# Fitting a nanobody to a charged and hydrophobic face of a Rap1a domain

This site posed a problem of mixed chemistry. Its helices and an adjoining loop placed leucine, methionine and aromatic side chains among arginines and acidic residues, so a binder had to cover nonpolar surface while leaving the charges access to water or a polar partner. The target was a Rap1a immunity protein domain-containing protein from Alphaproteobacteria, possibly a single domain of it, and the binder was a nanobody. All structures and binding outcomes here were computed, and none was measured.

Target sequence: MRHLLLPAAAISLFAAPVQAMPVREFIARWTAVGKLGEMARLDPELRRLVNELEAILEAWRADVDKGKATGEPIACPPPRGQAKFDSDKLMAYFKALSPAEQEVELKDGLYAYLNKTYPCPMA

Starting nanobody: EVQLVESGGGLVQPGGSLTLSCAASGSLFSKDILAWYRQAPGKKRELVAGMGGSGSTLYMDSVKGRFTISRDNAKNSVYLQMNSLRAEDTAVYYCAAVRPRSDSLFDEYWGQGTLVTVSS

Folding the sequences together gives this model.
Amino acid sequence: MRHLLLPAAAISLFAAPVQAMPVREFIARWTAVGKLGEMARLDPELRRLVNELEAILEAWRADVDKGKATGEPIACPPPRGQAKFDSDKLMAYFKALSPAEQEVELKDGLYAYLNKTYPCPMA
Amino acid sequence: EVQLVESGGGLVQPGGSLTLSCAASGSLFSKDILAWYRQAPGKKRELVAGMGGSGSTLYMDSVKGRFTISRDNAKNSVYLQMNSLRAEDTAVYYCAAVRPRSDSLFDEYWGQGTLVTVSS
């Protein structure tokens, strides 16, 4: 009567820490590529920065939709495709943050901006 | 909606010249940013030349002084004059238009490409 129990290996799936871009870095990179003026849209750096924003916006829209399904939406934007994105207003908001607030991850900073921009009406 | 069609590609000897044309089926706006890209086999697509709505231009270093981008708004067309061609310029060349928009930042329209072969 011998039972060999293999221990369950609880492997912590720590990927190497991936440092998300803080708001401070986004401000610096956006400002730098913006010095190219209208030609910035042809520079791969702008495409990389826009891709970061678009990924976060899509995640935010998914979270808005989830909250609507549960009756607790985080924000109340217009329907998809009807909201206007204004990068100048976003940059003004980010630049007005304190240095400590600018150290938050871009995702958190953008969520705060979007939730403030599209508040839900009082019931 | 804008469709872009490139023409003018072909076989040319080193040192020769070609003019690529790109015709738009819809209206090009004066604010549209126009560009030529190229992709050689097994390589990433790269920007060759760009022109903004203001008329400002940008060229990749290896083509400066040899290539000239231009536009003709009356003909809804953009051109790439290519002089002093080298074997390394062999690629499929793509015309692109980038239209600024507030809700998606910008739209991109691409042509199907035209092949340029520089060979003895």
């Amino acid at each position: 009567m011998r039972h060999l129990l293999l221990p369950a290996a609880a492997i912590s799936l720590f990927a190497a820490p991936v440092q998300a871009m803080p708001v401070r870095e986004f401000i610096a990179r956006w400002t730098a590529v913006g010095k190219l003026g209208e030609m910035a849209r042809l520079d791969p750096e702008l495409r990389r920065l826009v891709n970061e924003l678009e990924a976060i916006l899509e995640a935010w829209r998914a979270d808005v939709d989830k909250g609507k399904a549960t009756g607790e939406p985080i924000a109340c934007p217009p329907p998809r495709g009807q909201a206007k994105f204004d990068s100048d207003k976003l940059m003004a908001y980010f630049k007005a943050l304190s240095p400590a607030e600018q150290e938050v991850e871009l995702k958190d900073g953008l969520y705060a901006y979007l939730n403030k921009t599209y508040p839900c009406p009082m019931a | 909606e804008v469709q872009l069609v490139e023409s003018g590609g072909g076989l040319v000897q080193p040192g020769g010249s070609l003019t690529l044309s790109c015709a738009a089926s819809g209206s090009l706006f004066s604010k549209d940013i126009l560009a030529w890209y190229r992709q050689a086999p097994g390589k990433k697509r790269e920007l060759v030349a760009g022109m903004g709505g203001s008329g400002s231009t940008l060229y990749m270093d290896s083509v400066k002084g040899r290539f000239t981008i231009s536009r003709d708004n009356a003909k809804n067309s953009v051109y790439l004059q290519m002089n002093s061609l080298r074997a390394e310029d062999t690629a499929v060349y793509y015309c692109a238009a980038v239209r600024p928009r507030s809700d998606s930042l910008f739209d991109e329209y691409w042509g199907q490409g035209t092949l340029v072969t520089v060979s003895s």

Numbering ran sequentially along each chain and followed no antibody scheme. Each mutant was made from and compared with the parent sequence, meaning the best design at that point.

## The CDR3 loop and the flank of CDR2

S104I, in CDR3, was predicted to bind better and became the parent sequence. The serine had no steady partner, whereas isoleucine lay against target Trp30, Leu53 and Phe85. Binder Asp103 also gained a backbone hydrogen bond to target Arg41, although it came up against the like charge of target Asp86. Burying the hydrophobic cluster probably outweighed that repulsion.

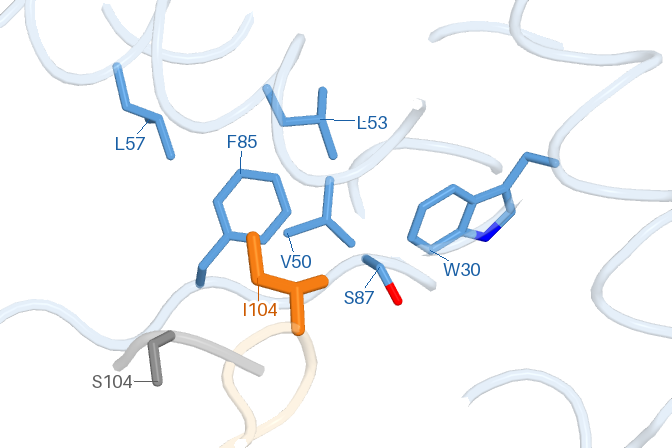
S104I, with the old binder laid onto the new pose, showing the old side chain in gray, the new one in orange and target residues including Trp30, Leu53 and Phe85 in blue. Throughout, dashed lines are the polar contacts of just the one model drawn; the text goes by what most predictions agree on, which may be fewer bonds.

The CDR2 mutant G52W was predicted to bind far worse. Glycine had only grazed target Glu38 and Met39, and with tryptophan the complex could not be modelled reliably. There may have been no room for an indole ring.

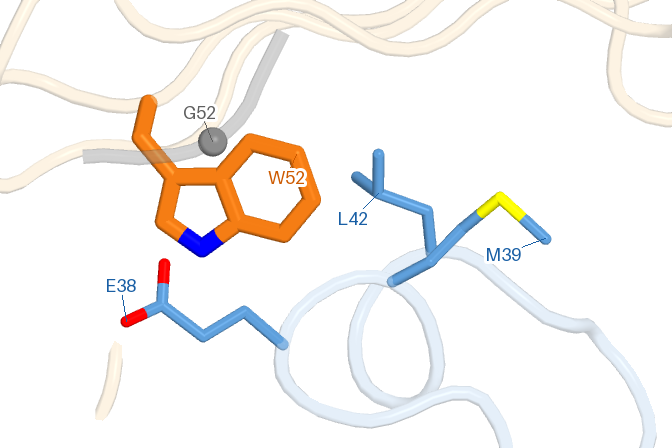
G52W beside target Glu38, Met39 and Leu42.

For P100I, in CDR3, the predicted effect was positive, and the replacement was kept. Both proline and isoleucine rested on target Arg41. Binder Ile104 gained contact with target Val50, while binder Ser56 lost its hydrogen bond to target Glu38 and binder Leu105 eased away from target Glu54. Removing proline's backbone constraint may have let the loop settle further into the hydrophobic patch.

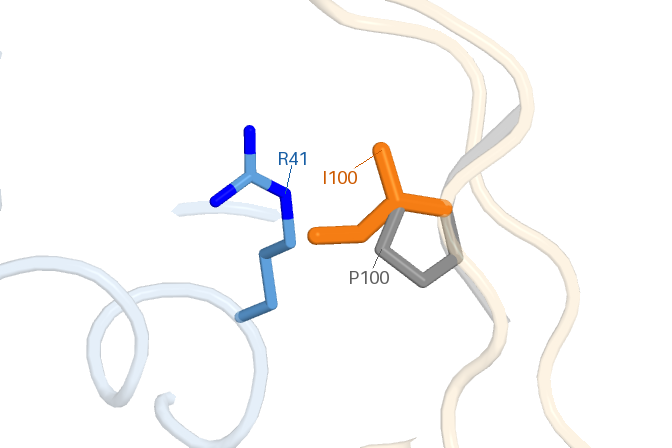
P100I beside target Arg41.

## Around target Arg41 and Leu42

The CDR3 replacement V98G was predicted to be severely damaging. Valine had leaned on target Arg41, but glycine made no lasting contact, and binder Ala35 lost target Leu42. The Ser56 hydrogen bond returned without rescuing the mutant. A cavity and a floppier loop base were plausible causes.

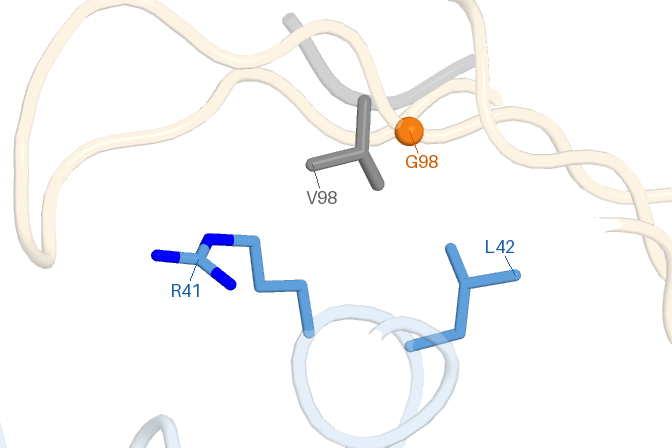
V98G with target Arg41 and Leu42.

With I33V, in CDR1, the nanobody was predicted to bind worse. Isoleucine had spanned target Glu38, Arg41 and Leu42, while valine reached only Leu42. The shorter side chain apparently covered too little of the helix, even with the Ser56 hydrogen bond restored.

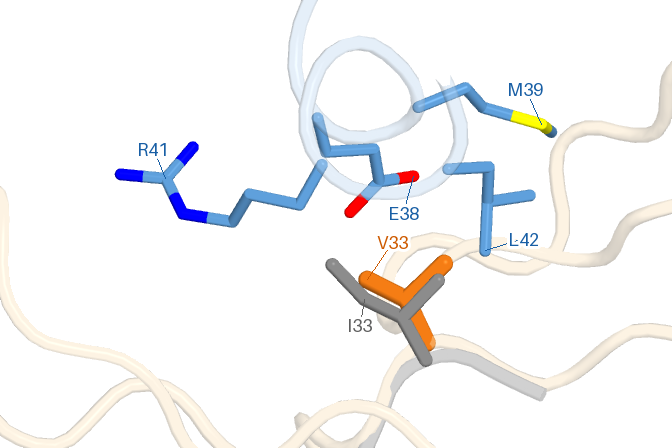
I33V with target Glu38, Met39, Arg41 and Leu42.

L34F+V98D had a negative predicted effect. CDR1 position 34 only brushed target Leu42 as either leucine or phenylalanine. Asp98 formed a salt bridge with target Arg41, and binder Ser56 gained contact with target Glu38 and Met39. However, Arg41 lost its contact with binder Ile33 and its backbone hydrogen bond with binder Asp103, and the hydrogen bond from framework Tyr37 to the target Leu42 backbone disappeared. This mutant alone could not separate the replacements.

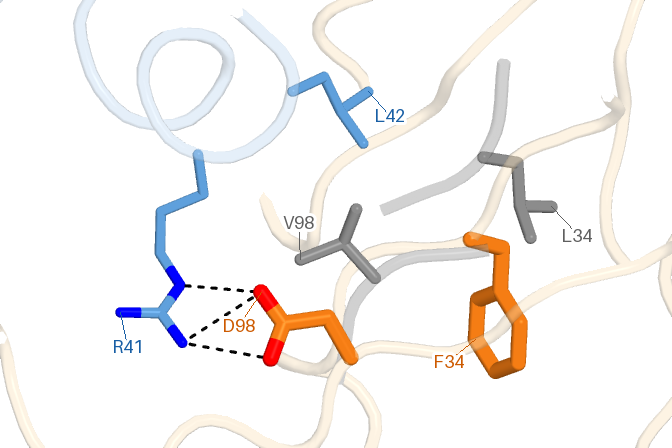
L34F+V98D with target Arg41 and Leu42.

A35M+G52R was predicted to bind much worse. Ala35 in CDR1 had sat against target Leu42, with Gly52 skimming target Glu38 and Met39, and the mutant gave no trustworthy binding geometry. Crowding was a reasonable guess, since both small residues became long ones, but either could have been responsible.

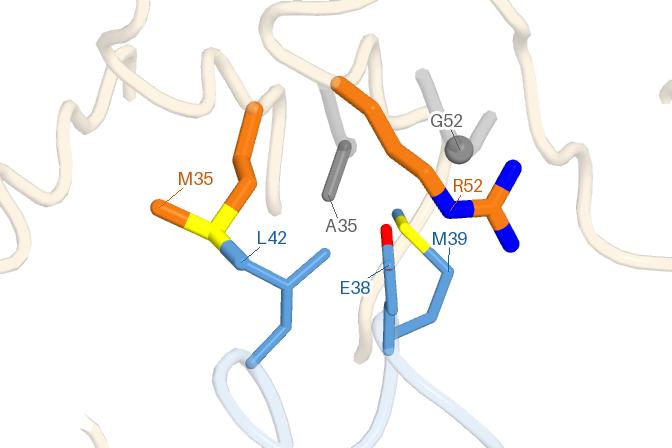
A35M+G52R with target Glu38, Met39 and Leu42.

For A35T+D103T, the predicted effect was strongly negative. The pair put a branched residue beside target Leu42 and replaced a CDR3 aspartate that had hydrogen bonded to the side chain and backbone of target Ser87. No dependable model emerged to show which change mattered.

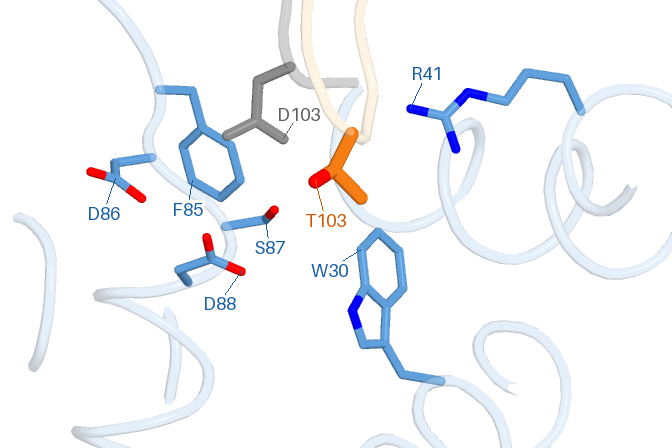
D103T among target residues including Arg41, Phe85, Asp86 and Ser87.

I33L was predicted to be tolerated, with too little change to be carried forward. Leucine kept target Glu38 and Leu42 but lost Arg41, and binder Val98 shifted from Arg41 to Leu42. Taken with I33V, this suggested that size mattered more than branching at position 33.

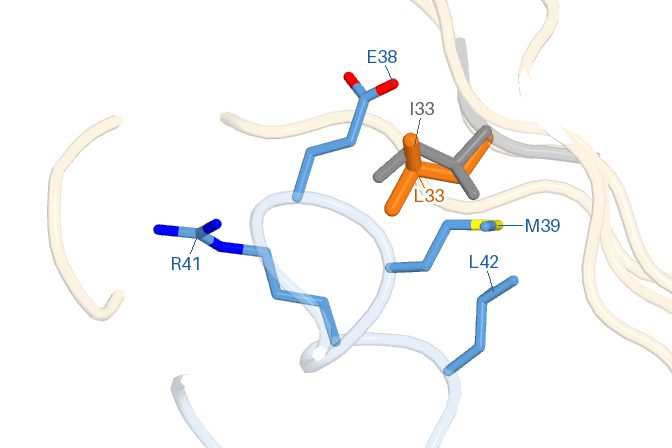
I33L with target Glu38, Met39, Arg41 and Leu42.

V98D on its own was predicted to bind worse. A salt bridge again replaced valine's nonpolar contact with target Arg41. Binder Ser102 and Leu105 took over backbone hydrogen bonding to that arginine from Asp103, while target Leu42 gained binder Leu58 but lost Ala35 and the Tyr37 hydrogen bond. The ion pair probably failed to repay the cost of dehydrating a carboxylate and rearranging its neighbours.

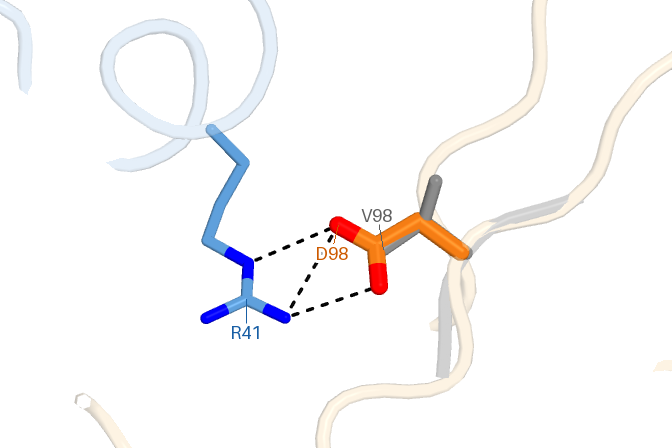
V98D beside target Arg41, with the old binder laid onto the new pose.

## The CDR2 edge and the patch around target Phe85

G53Y, in CDR2, left predicted binding about the same and was not kept. The backbone hydrogen bond to target Glu38 survived, and the new ring lay against that glutamate. Binder Ser56 regained its bond to Glu38 as binder Ile33 lost touch with it, so gains and losses may have cancelled.

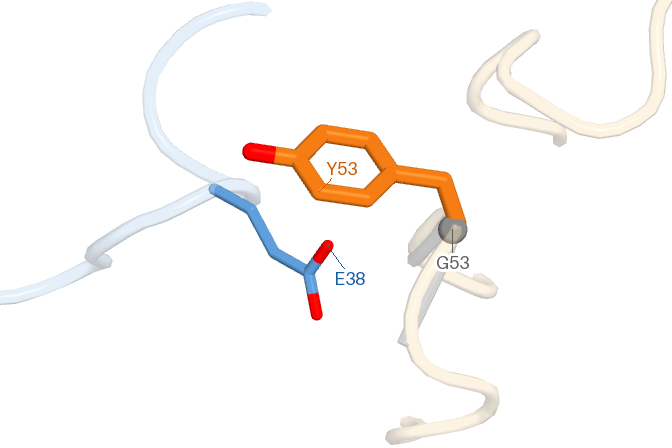
G53Y beside target Glu38.

The predicted effect of I104L was neutral, and isoleucine stayed. Leucine retained target Val50, Leu53 and Phe85 but gave up Trp30. Elsewhere, binder Val98 lost target Arg41 and the Ser56 hydrogen bond returned. The patch seemed to accept either shape of an equally large aliphatic group.

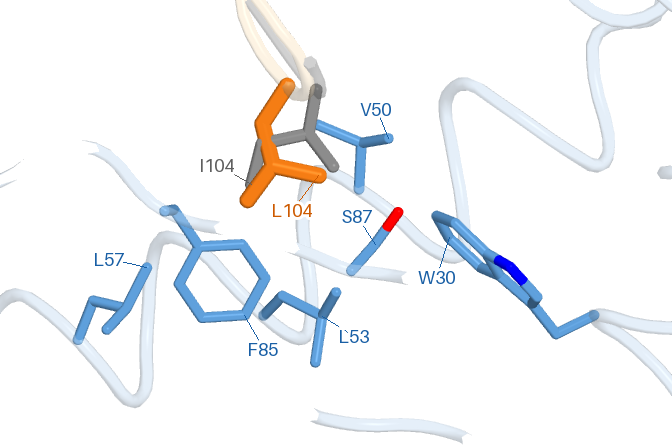
I104L among target residues including Trp30, Val50, Leu53 and Phe85.

L58I, in CDR2, was predicted to be tolerated but did not displace the parent sequence. Either isomer offered target Met39 a nonpolar surface, consistent with the even result. The Ser56 hydrogen bond reappeared without evident benefit.

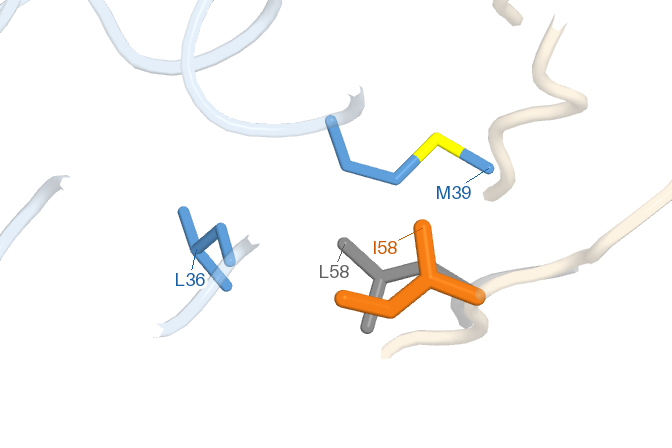
L58I with target Leu36 and Met39.

The I104V mutant was predicted to bind worse. Valine still met target Trp30, Val50 and Phe85 but fell short of Leu53. Renewed contact between binder Leu105 and target Glu54 did not compensate, nor did the Ser56 bond. With serine and valine both behind isoleucine, and leucine level with it, hydrophobic volume was the likeliest requirement.

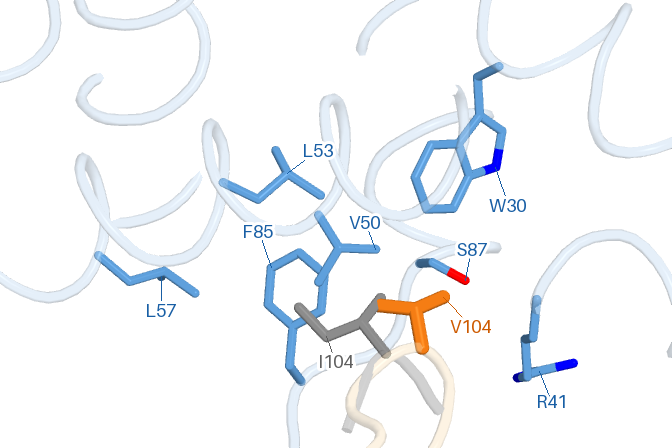
I104V among target residues including Trp30, Val50, Leu53 and Phe85.

G53I made no appreciable difference to predicted binding and was set aside. Like glycine and tyrosine, isoleucine kept the backbone hydrogen bond to target Glu38. This position appeared to contribute mainly through its main chain.

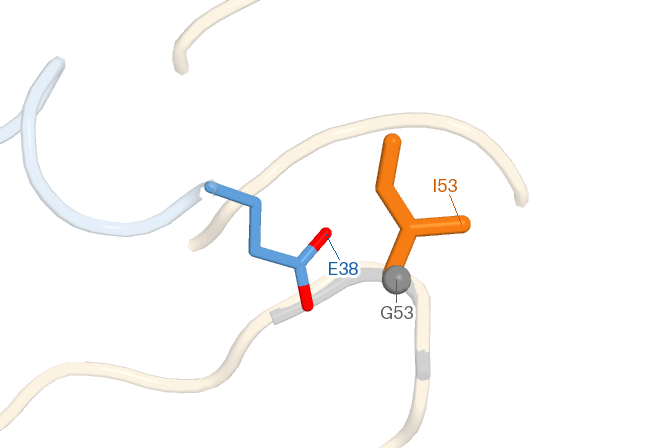
G53I beside target Glu38.

I104S+L105Y was predicted to be highly damaging. It removed the isoleucine covering target Trp30, Val50, Leu53 and Phe85 and enlarged a CDR3 neighbour that had only glanced against target Glu54. The mutant could not be placed on the target with confidence. Losing isoleucine probably hurt, given S104I, but the tyrosine's share remained unknown.

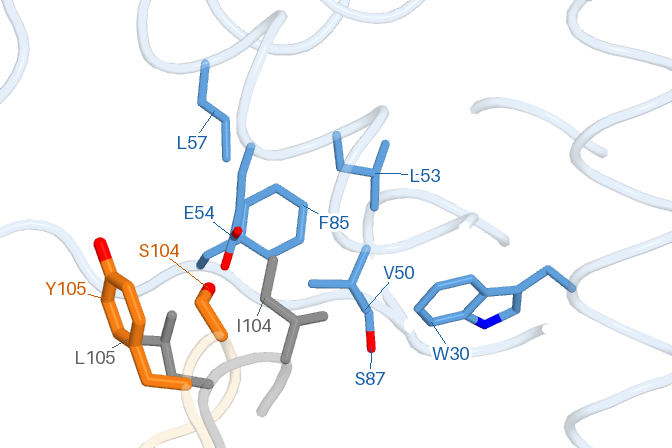
I104S+L105Y among target residues including Trp30, Val50, Leu53, Glu54 and Phe85.

## The target's Leu46 helix and Ser87 region

L34V+F106W was predicted to be advantageous, and both replacements entered the parent sequence. In CDR3, Phe106 had contacted target Arg41, Leu46 and Arg47. Tryptophan kept these and reached Val50 too, though the backbone hydrogen bond to Arg47 was lost. Val34 gave up leucine's marginal contact with target Leu42. Binder Ile33, Asp103 and Ile104 also lost target Arg41, Phe85 and Trp30, respectively. Broader coverage by the indole was a plausible explanation, but neither replacement was tried alone, and Val34 could have acted indirectly.

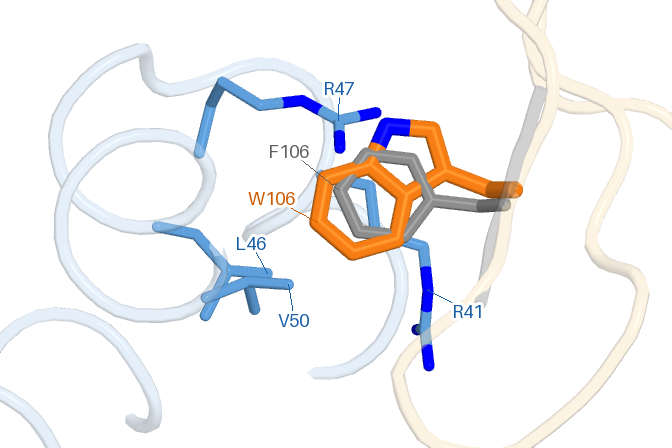
F106W with target Arg41, Leu46, Arg47 and Val50.

S56E+D103F was predicted to bind far worse and was dropped. Glu56 in CDR2 met target Met39 more fully than serine had. Phe103 touched target Trp30 and Ser87 and kept the backbone bond to Arg41, but lacked aspartate's hydrogen bonds to Ser87. Binder Ser54 also lost its backbone bond to target Glu38. These polar losses, or the new negative charge near Glu38, may have outweighed any relief of repulsion from target Asp86.

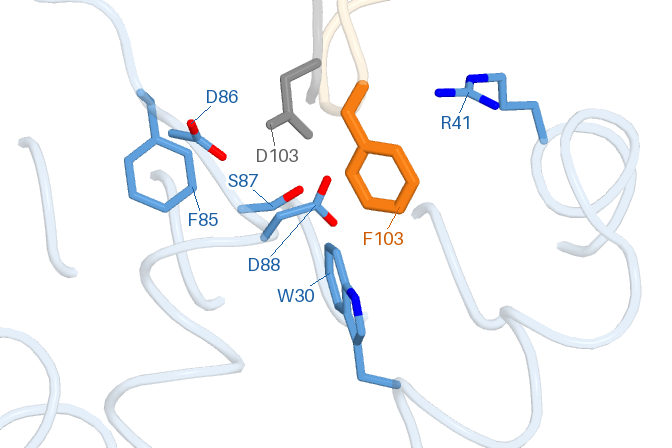
D103F among target residues including Trp30, Arg41, Asp86 and Ser87.

## The interface as a whole

The best design carried L34V+P100I+S104I+F106W. It was predicted to bind far better than the starting nanobody, and its interface was modelled with confidence.

Its sequence: EVQLVESGGGLVQPGGSLTLSCAASGSLFSKDIVAWYRQAPGKKRELVAGMGGSGSTLYMDSVKGRFTISRDNAKNSVYLQMNSLRAEDTAVYYCAAVRIRSDILWDEYWGQGTLVTVSS

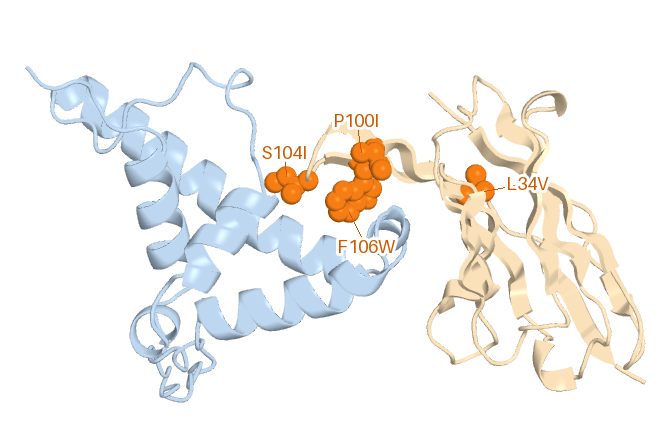
The whole final complex, with the target in pale blue, the binder in pale orange and the side chains that differ from the start as orange spheres.

The predictions favored a CDR3 with substantial hydrophobic side chains: isoleucine or leucine at binder position 104 against target Val50 and Phe85, and Val98 and Ile100 against target Arg41. They also favored Trp106 across target Arg41, Leu46, Arg47 and Val50, though it was assessed only together with Val34. Binder Ile33, Ala35 and framework Leu47 covered target Leu42, and binder Leu58 covered Met39, with leucine and isoleucine about equivalent at positions 33 and 58.

Around this core, the favored design kept polar links from binder Gly53 and Ser54 to target Glu38, from Tyr37 to the target Leu42 backbone, and from Asp103 to target Arg41 and Ser87, plus a salt bridge from Glu108 to target Arg47. Position 53 accepted larger residues without gain.

The predictions argued against shortening binder positions 33 or 104, putting glycine or aspartate at 98, or adding bulk at 52. On the weaker evidence of paired replacements, they also discouraged enlarging Ala35 or replacing Asp103. Even beside the positive charge of target Arg41, they preferred a nonpolar side chain at position 98 to a salt-bridging aspartate.